# Stepwise mutation of a nanobody against a trigger factor domain protein

The starting design was a 125-residue nanobody directed at the trigger factor C-terminal domain-containing protein from Candidatus Giovannonibacteria. Every structure and every effect on binding described here came from computation, not experiment.

Target sequence: MSRSKNELSKALGLENFPEEEREEILAKVNKRLEEVLIGVLVANISDDDAQKIQKALHEEGADLEEVVAEISAGVPNLALKIERAVEEEISRLKAVLVQ

Starting nanobody: DVQLVESGGGLVQPGGSLRLSCAASGRTLSTSTSGWFRQAPGKEREFVVAISGSGSTADAVSLEGRFTISRDNAKNTVYLQINSLRPEDTAVYYCASVDGSGLLGFFVRLGYDYWGQGTLVTVSS

Numbering runs sequentially along each chain, not by an antibody scheme. The nanobody sat on a mostly helical surface, chiefly through CDR3. Its Leu103 and Leu104 lay around target Glu34 and Leu37, Phe106 touched target Ala69, Phe107 reached from target Val68 to Ile82, and Val108 met target Ile82 and Val86. Binder Thr33 and the Gly102 backbone hydrogen-bonded to target Glu65, and binder Ser54 to target Asp63. Binder Ser56 rested against target Glu66, and framework Phe47 against target Ala79.

## Step 1: F107E

F107E was predicted to weaken binding sharply. In CDR3, Phe107 had covered target Val68, Ser72, Leu78, Ala79 and Ile82, whereas the glutamate variant could not be placed reliably. Burying a charge in this largely nonpolar patch was probably too costly. The starting design remained the current lead.

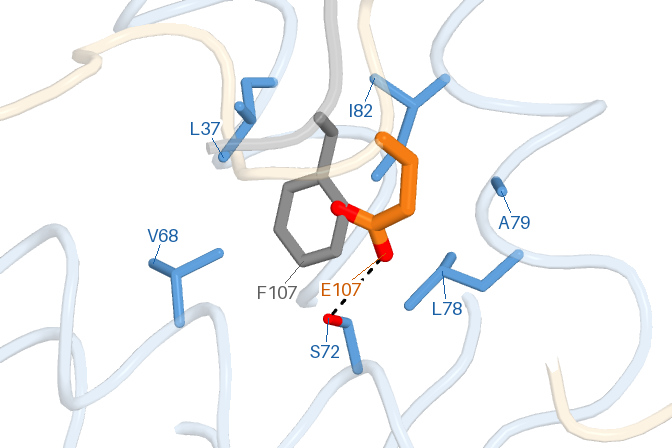
F107E, with the old side chain in gray, the new one in orange and target residues, including Val68, Leu78 and Ile82, in blue. Only one of the repeated predictions is pictured each time, with dashes for its possible hydrogen bonds; some don't hold up in repeat predictions, and the text doesn't count them.

## Step 2: L103P

Carrying L103P, the binder was expected to attach less firmly. Leu103, also in CDR3, had touched target Glu34, Leu37, Ile38, Leu64, Glu65 and Val68. With proline, no dependable complex emerged. Its short ring restricts the backbone and presumably could not reproduce leucine's fit, so leucine stayed.

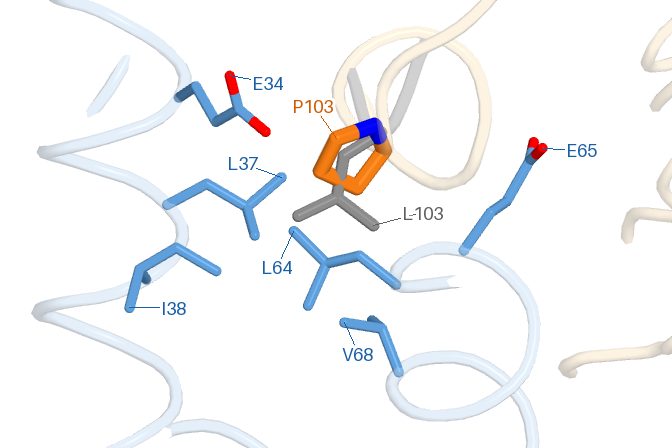
L103P with target Leu37, Ile38, Leu64 and Val68.

## Step 3: F107W

The F107W variant was modelled as a roughly equivalent binder. Tryptophan kept the contacts with target Ser72, Leu78, Ala79 and Ile82 and exchanged Val68 for Leu37. The patch apparently accepted a larger aromatic ring without rewarding it, and the current lead kept phenylalanine.

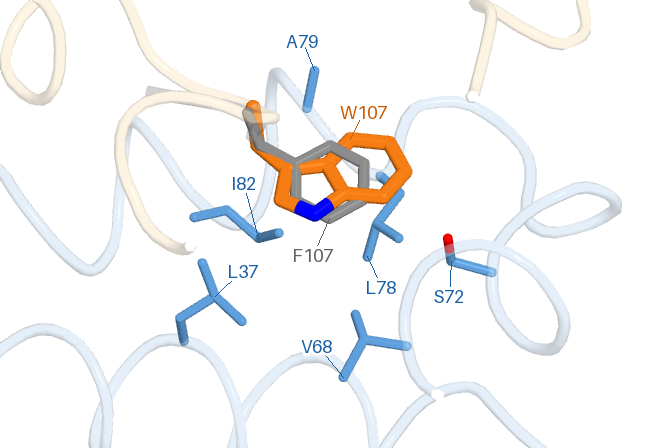
F107W with target Leu37, Val68, Leu78 and Ile82.

## Step 4: F106L

With F106L, predicted affinity increased relative to the current lead. At this CDR3 position phenylalanine had touched only target Ala69, while leucine also reached Glu65 and Val68. Neighbouring binder Phe107 gained a contact with target Leu37. The smaller, branched side chain may have let the loop settle closer to the helix. This variant became the current lead.

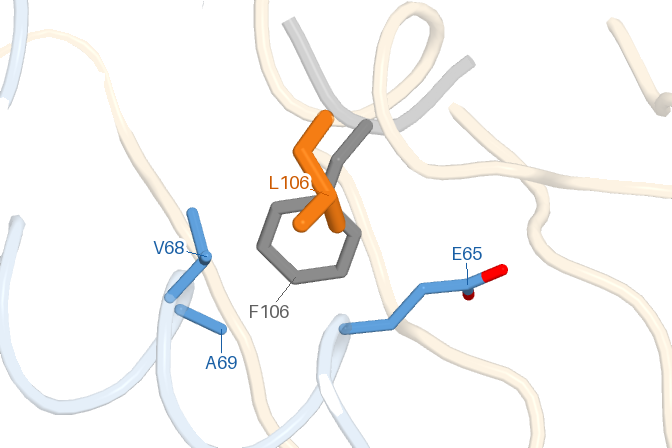
F106L beside target Glu65, Val68 and Ala69.

## Step 5: L110R

L110R was logged next, and computed affinity improved. Leu110 in CDR3 had only leaned against target Glu7. Arginine formed salt bridges with target Glu7 and Glu87, hydrogen-bonded to the Glu7 backbone and lay along Val86, Glu87 and Ile90. An unfavourable approach of binder Glu44 to target Glu87 also disappeared.

Arginine seemed suited to this mixed surface, offering a positive tip for the acids and a hydrocarbon stem for the nonpolar residues. The current lead now carried F106L/L110R.

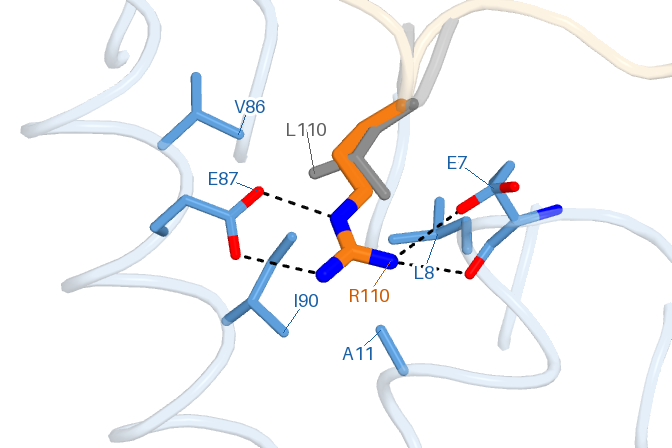
L110R among target Glu7, Val86, Glu87 and Ile90.

## Step 6: L104A

The prediction for L104A was much weaker binding. Leu104 in CDR3 had rested against target Leu33, Glu34 and Leu37, and the alanine variant found no trustworthy position on the target. A methyl group probably left too much of that hydrophobic surface uncovered. The mutation was dropped.

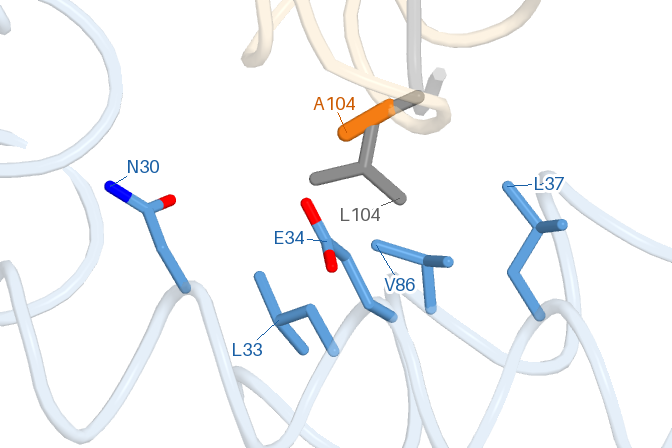
L104A near target Leu33, Glu34 and Leu37.

## Step 7: L103F

With L103F, the binder was expected to hold far less firmly. In the current lead, Leu103 touched target Glu34, Leu37, Glu65 and Val68. Phenylalanine kept the first three and added Ile38, Leu64 and a backbone hydrogen bond to Glu65. However, both it and binder Leu106 lost target Val68. The rigid ring may have displaced the loop, and it was not adopted.

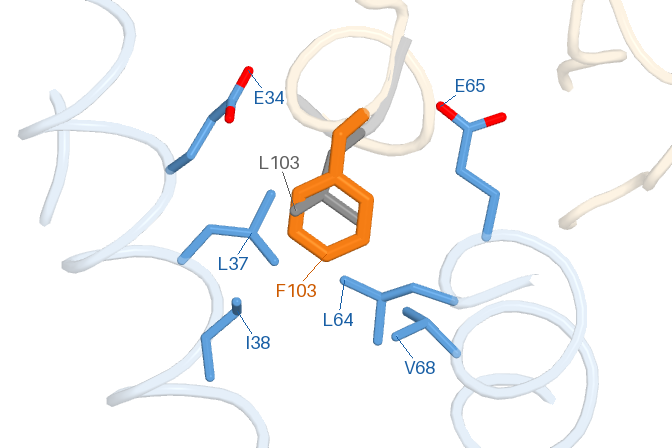
L103F with target Leu37, Ile38, Glu65 and Val68.

## Step 8: L104Y

The computed verdict on L104Y was a severely impaired binder. Leucine's contacts with target Leu33, Glu34 and Leu37 gave way to an uncertain docking. Since alanine had also fared badly, the site appeared to need a particular size and shape, with tyrosine likely too bulky or polar. Leu104 was retained.

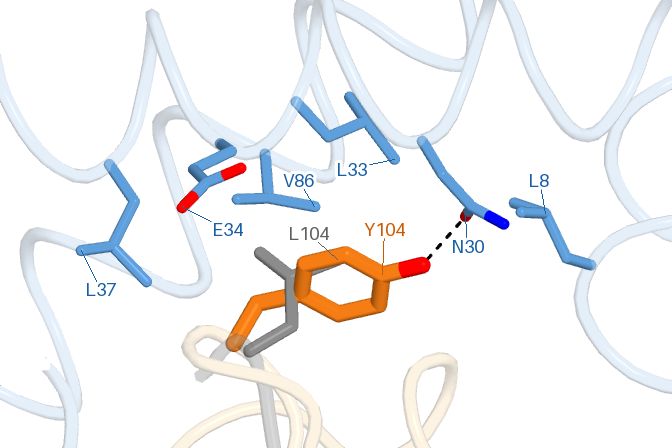
L104Y with target Asn30, Leu33, Glu34 and Leu37.

## Step 9: L103G

For L103G, modelled affinity fell far below that of the current lead. Glycine removed the side chain that had bridged target Leu37 and Val68, and no credible binding arrangement was found. Lost hydrophobic contact and a floppier loop could both have contributed. The current lead stood.

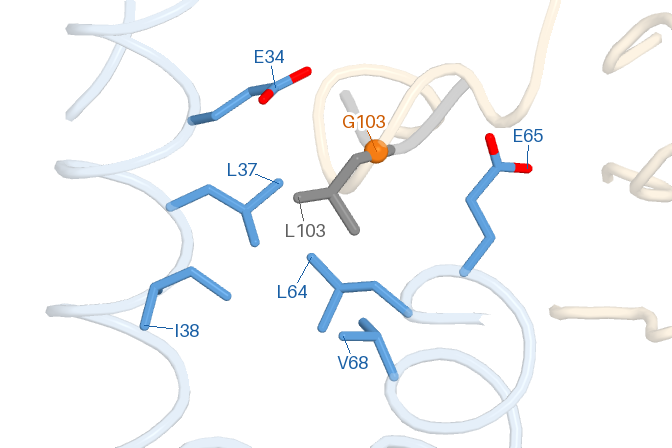
L103G, laid onto the earlier design's pose, with target Leu37, Glu65 and Val68.

## Step 10: R110I

R110I was logged with worsened predicted affinity. Isoleucine touched target Glu7, Leu8 and Ile90 but gave up arginine's two salt bridges and its hydrogen bond to the Glu7 backbone. Both leucine and isoleucine had now trailed arginine, suggesting that nonpolar contact alone served this acidic spot less well. Arg110 stayed.

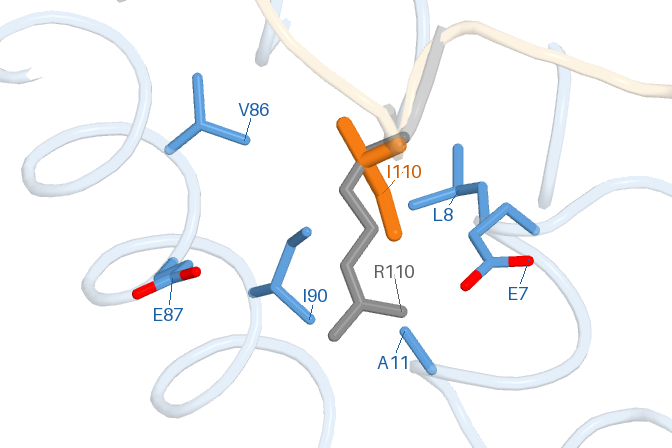
R110I among target Glu7, Leu8, Glu87 and Ile90.

## Step 11: T33I

T33I was predicted to weaken binding greatly. The hydroxyl of Thr33, in CDR1, had hydrogen-bonded to target Glu65, which isoleucine could merely touch, plausibly leaving the carboxylate short of a partner.

CDR3 changed too. Binder Leu103 gained target Ile38 and a backbone hydrogen bond to Glu34, but three polar links vanished: binder Ser101 to target Glu34, binder Arg109 to target Glu87, and binder Arg110 to the target Glu7 backbone. Threonine was kept.

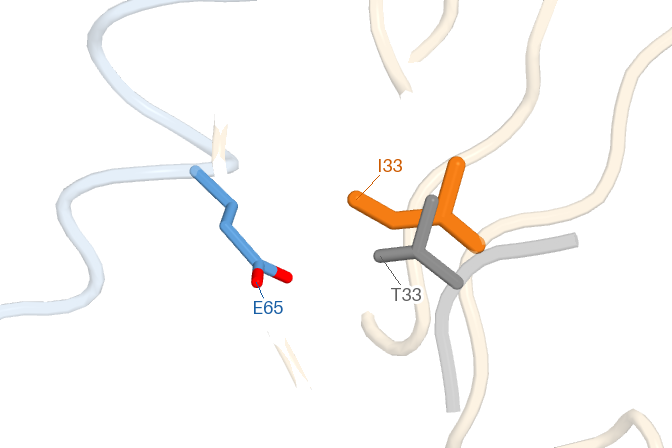
T33I beside target Glu65.

## Step 12: L103Y

Carrying L103Y, the binder was expected to attach much less firmly. Where leucine had fitted among target Glu34, Leu37, Glu65 and Val68, tyrosine yielded no reliable placement. Given the phenylalanine result, an aromatic ring seemed poorly shaped for this space, with or without a hydroxyl. The mutation was set aside.

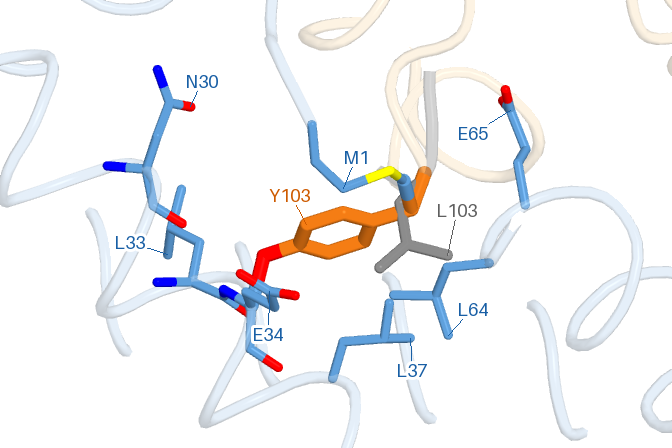
L103Y with target Leu33, Glu34, Leu37, Leu64 and Glu65.

## Step 13: L103M

The L103M variant was also computed to be a badly impaired binder. Methionine preserved all of leucine's contacts and added target Ile38 and Leu64, so its own contacts did not explain the drop. Elsewhere, binder Thr33 and Ser101 lost their hydrogen bonds to target Glu65 and Glu34, and binder Leu106 left target Val68. The longer chain may have shifted the binder. Leucine remained.

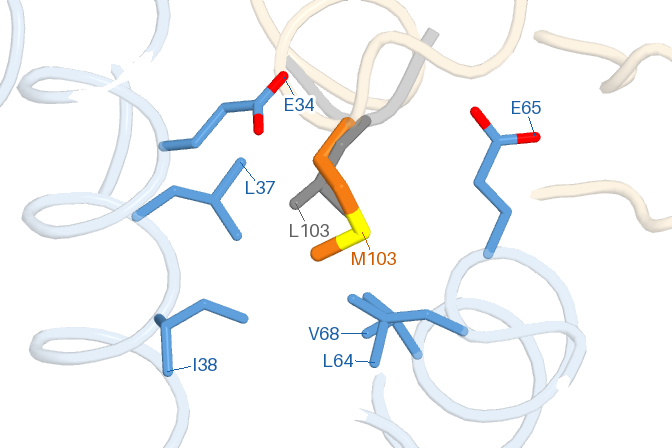
L103M with target Leu37, Ile38, Leu64 and Val68.

## Step 14: S101G

With S101G, predicted affinity decreased relative to the current lead. Ser101 in CDR3 had hydrogen-bonded to target Glu34, whereas glycine only grazed target Glu65. Binder Leu103 picked up target Ile38, but binder Thr33 lost its bond to Glu65 and binder Leu106 came off Val68 and Ala69. Serine probably helped hold the loop in place, and it was kept.

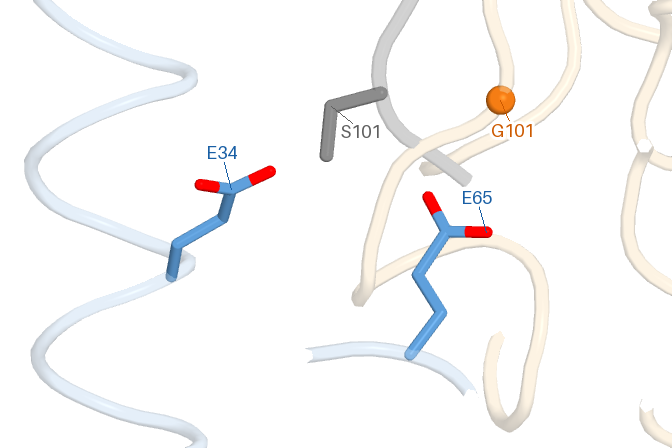
S101G with target Glu34 and Glu65.

## Step 15: G102L

G102L was logged, and modelled affinity worsened steeply. Leucine kept this CDR3 position's backbone hydrogen bond to target Glu65 but added no contact. Binder Ser101, Leu106 and Arg109 lost their links to target Glu34, Val68 and Glu87, respectively. Glycine may have allowed a turn or close approach that a side chain hindered. The current lead was unchanged.

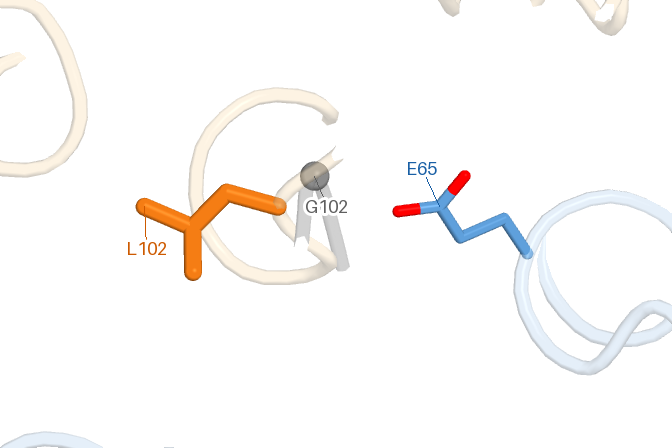
G102L beside target Glu65.

## Step 16: S56I

The expectation for S56I was weaker binding. Like serine, isoleucine at this CDR2 position touched target Glu66. Binder Leu103 gained a backbone hydrogen bond to target Glu65, but binder Thr33 lost its bond there, and binder Leu106 parted from target Val68 and Ala69. A bulky nonpolar group likely suited this acidic edge poorly. Ser56 stayed.

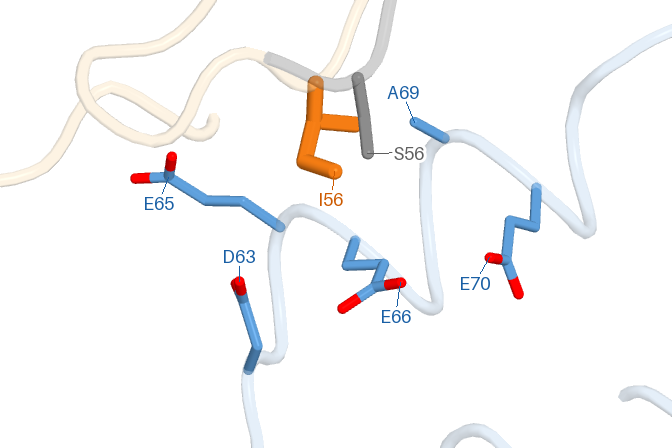
S56I near target Asp63, Glu65, Glu66 and Glu70.

## Step 17: F107M

With F107M, the binder was predicted to attach far less firmly. Methionine retained target Ser72 and Ile82 but lost Leu37, Val68, Leu78 and Ala79. New contacts appeared, including binder Ala58 with target Ala69 and binder Val61 with target Ala73, while the hydrogen bonds of binder Thr33 and Ser101 broke. A thin, flexible chain apparently could not replace the broad ring, and it was not carried forward.

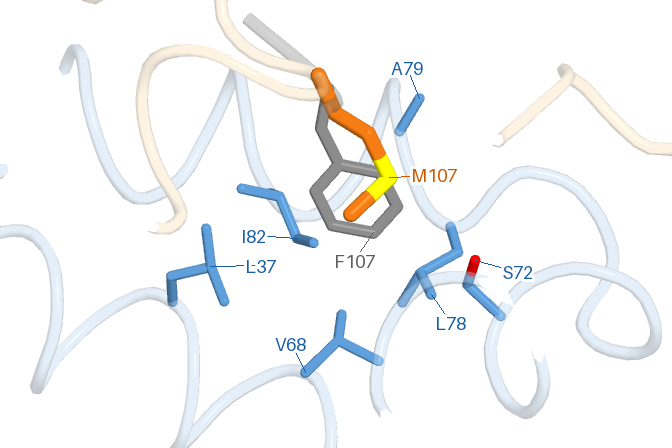
F107M with target Val68, Ser72, Leu78 and Ile82.

## Step 18: F107V

For F107V, the modelled verdict was a greatly impaired binder. Phenylalanine had spanned the patch from target Leu37 to Ile82, but the valine variant had no convincing bound structure. With only tryptophan having matched phenylalanine, the site seemed to need aromatic breadth as well as hydrophobicity. Phe107 was retained.

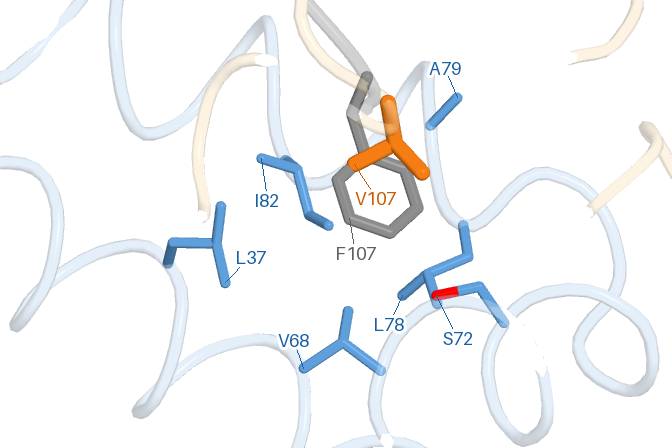
F107V with target Leu37, Val68, Leu78 and Ile82.

## Step 19: L104I

For L104I, computed affinity dropped far below that of the current lead. Isoleucine kept target Leu33 and Glu34 but missed Leu37. Binder Leu103 gained target Ile38, while binder Ser101 and Arg110 each lost a hydrogen bond and binder Leu106 left target Ala69. Moving the branch closer to the backbone seemed enough to spoil the fit. The mutation was not kept.

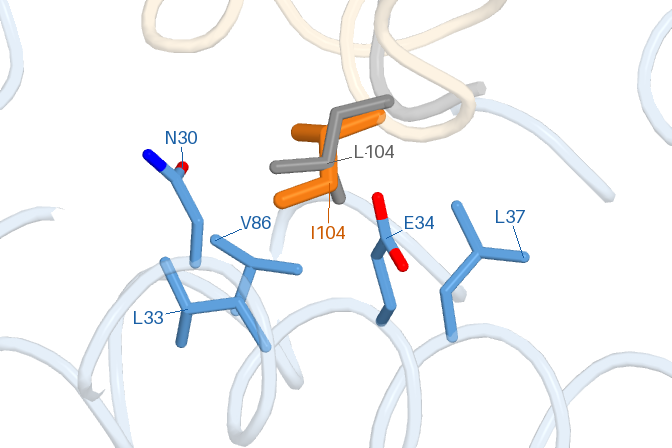
L104I near target Leu33, Glu34 and Leu37.

## The final design: F106L/L110R

The best design carried F106L/L110R. Its interface was modelled with confidence, and it was predicted to bind far better than the start.

Final nanobody: DVQLVESGGGLVQPGGSLRLSCAASGRTLSTSTSGWFRQAPGKEREFVVAISGSGSTADAVSLEGRFTISRDNAKNTVYLQINSLRPEDTAVYYCASVDGSGLLGLFVRRGYDYWGQGTLVTVSS

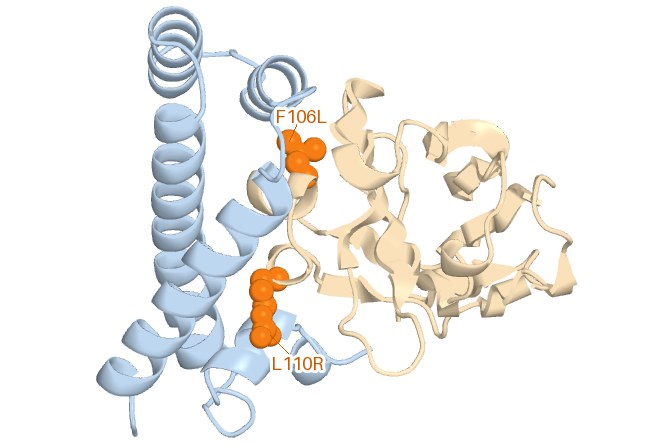
The whole final complex, with the target in pale blue, the binder in pale orange and the F106L/L110R side chains as orange spheres.

## What this target wants from a binder

The predictions favoured a closely fitted hydrophobic CDR3 over target Leu33, Leu37, Val68, Leu78 and Ile82. Binder positions 103 and 104 preferred leucine to every alternative tried. Position 107 needed a broad aromatic ring, phenylalanine or tryptophan, and position 106 did better with leucine than phenylalanine.

Around that core, the models favoured polar partners for the target's glutamates: binder Thr33 for Glu65, Ser101 for Glu34, and Arg110 for Glu7 and Glu87. Binder Arg109 also formed salt bridges with target Glu7, Glu83 and Glu87, though it was never varied. Small residues were preferred at binder positions 102 (glycine) and 56 (serine).

The predictions argued against charge or a smaller side chain at 107, nonpolar replacements at 33, 56 and 110, and even conservative swaps at 103 and 104. Extra contacts at a mutated residue were no guarantee of better computed binding when the surrounding contacts gave way.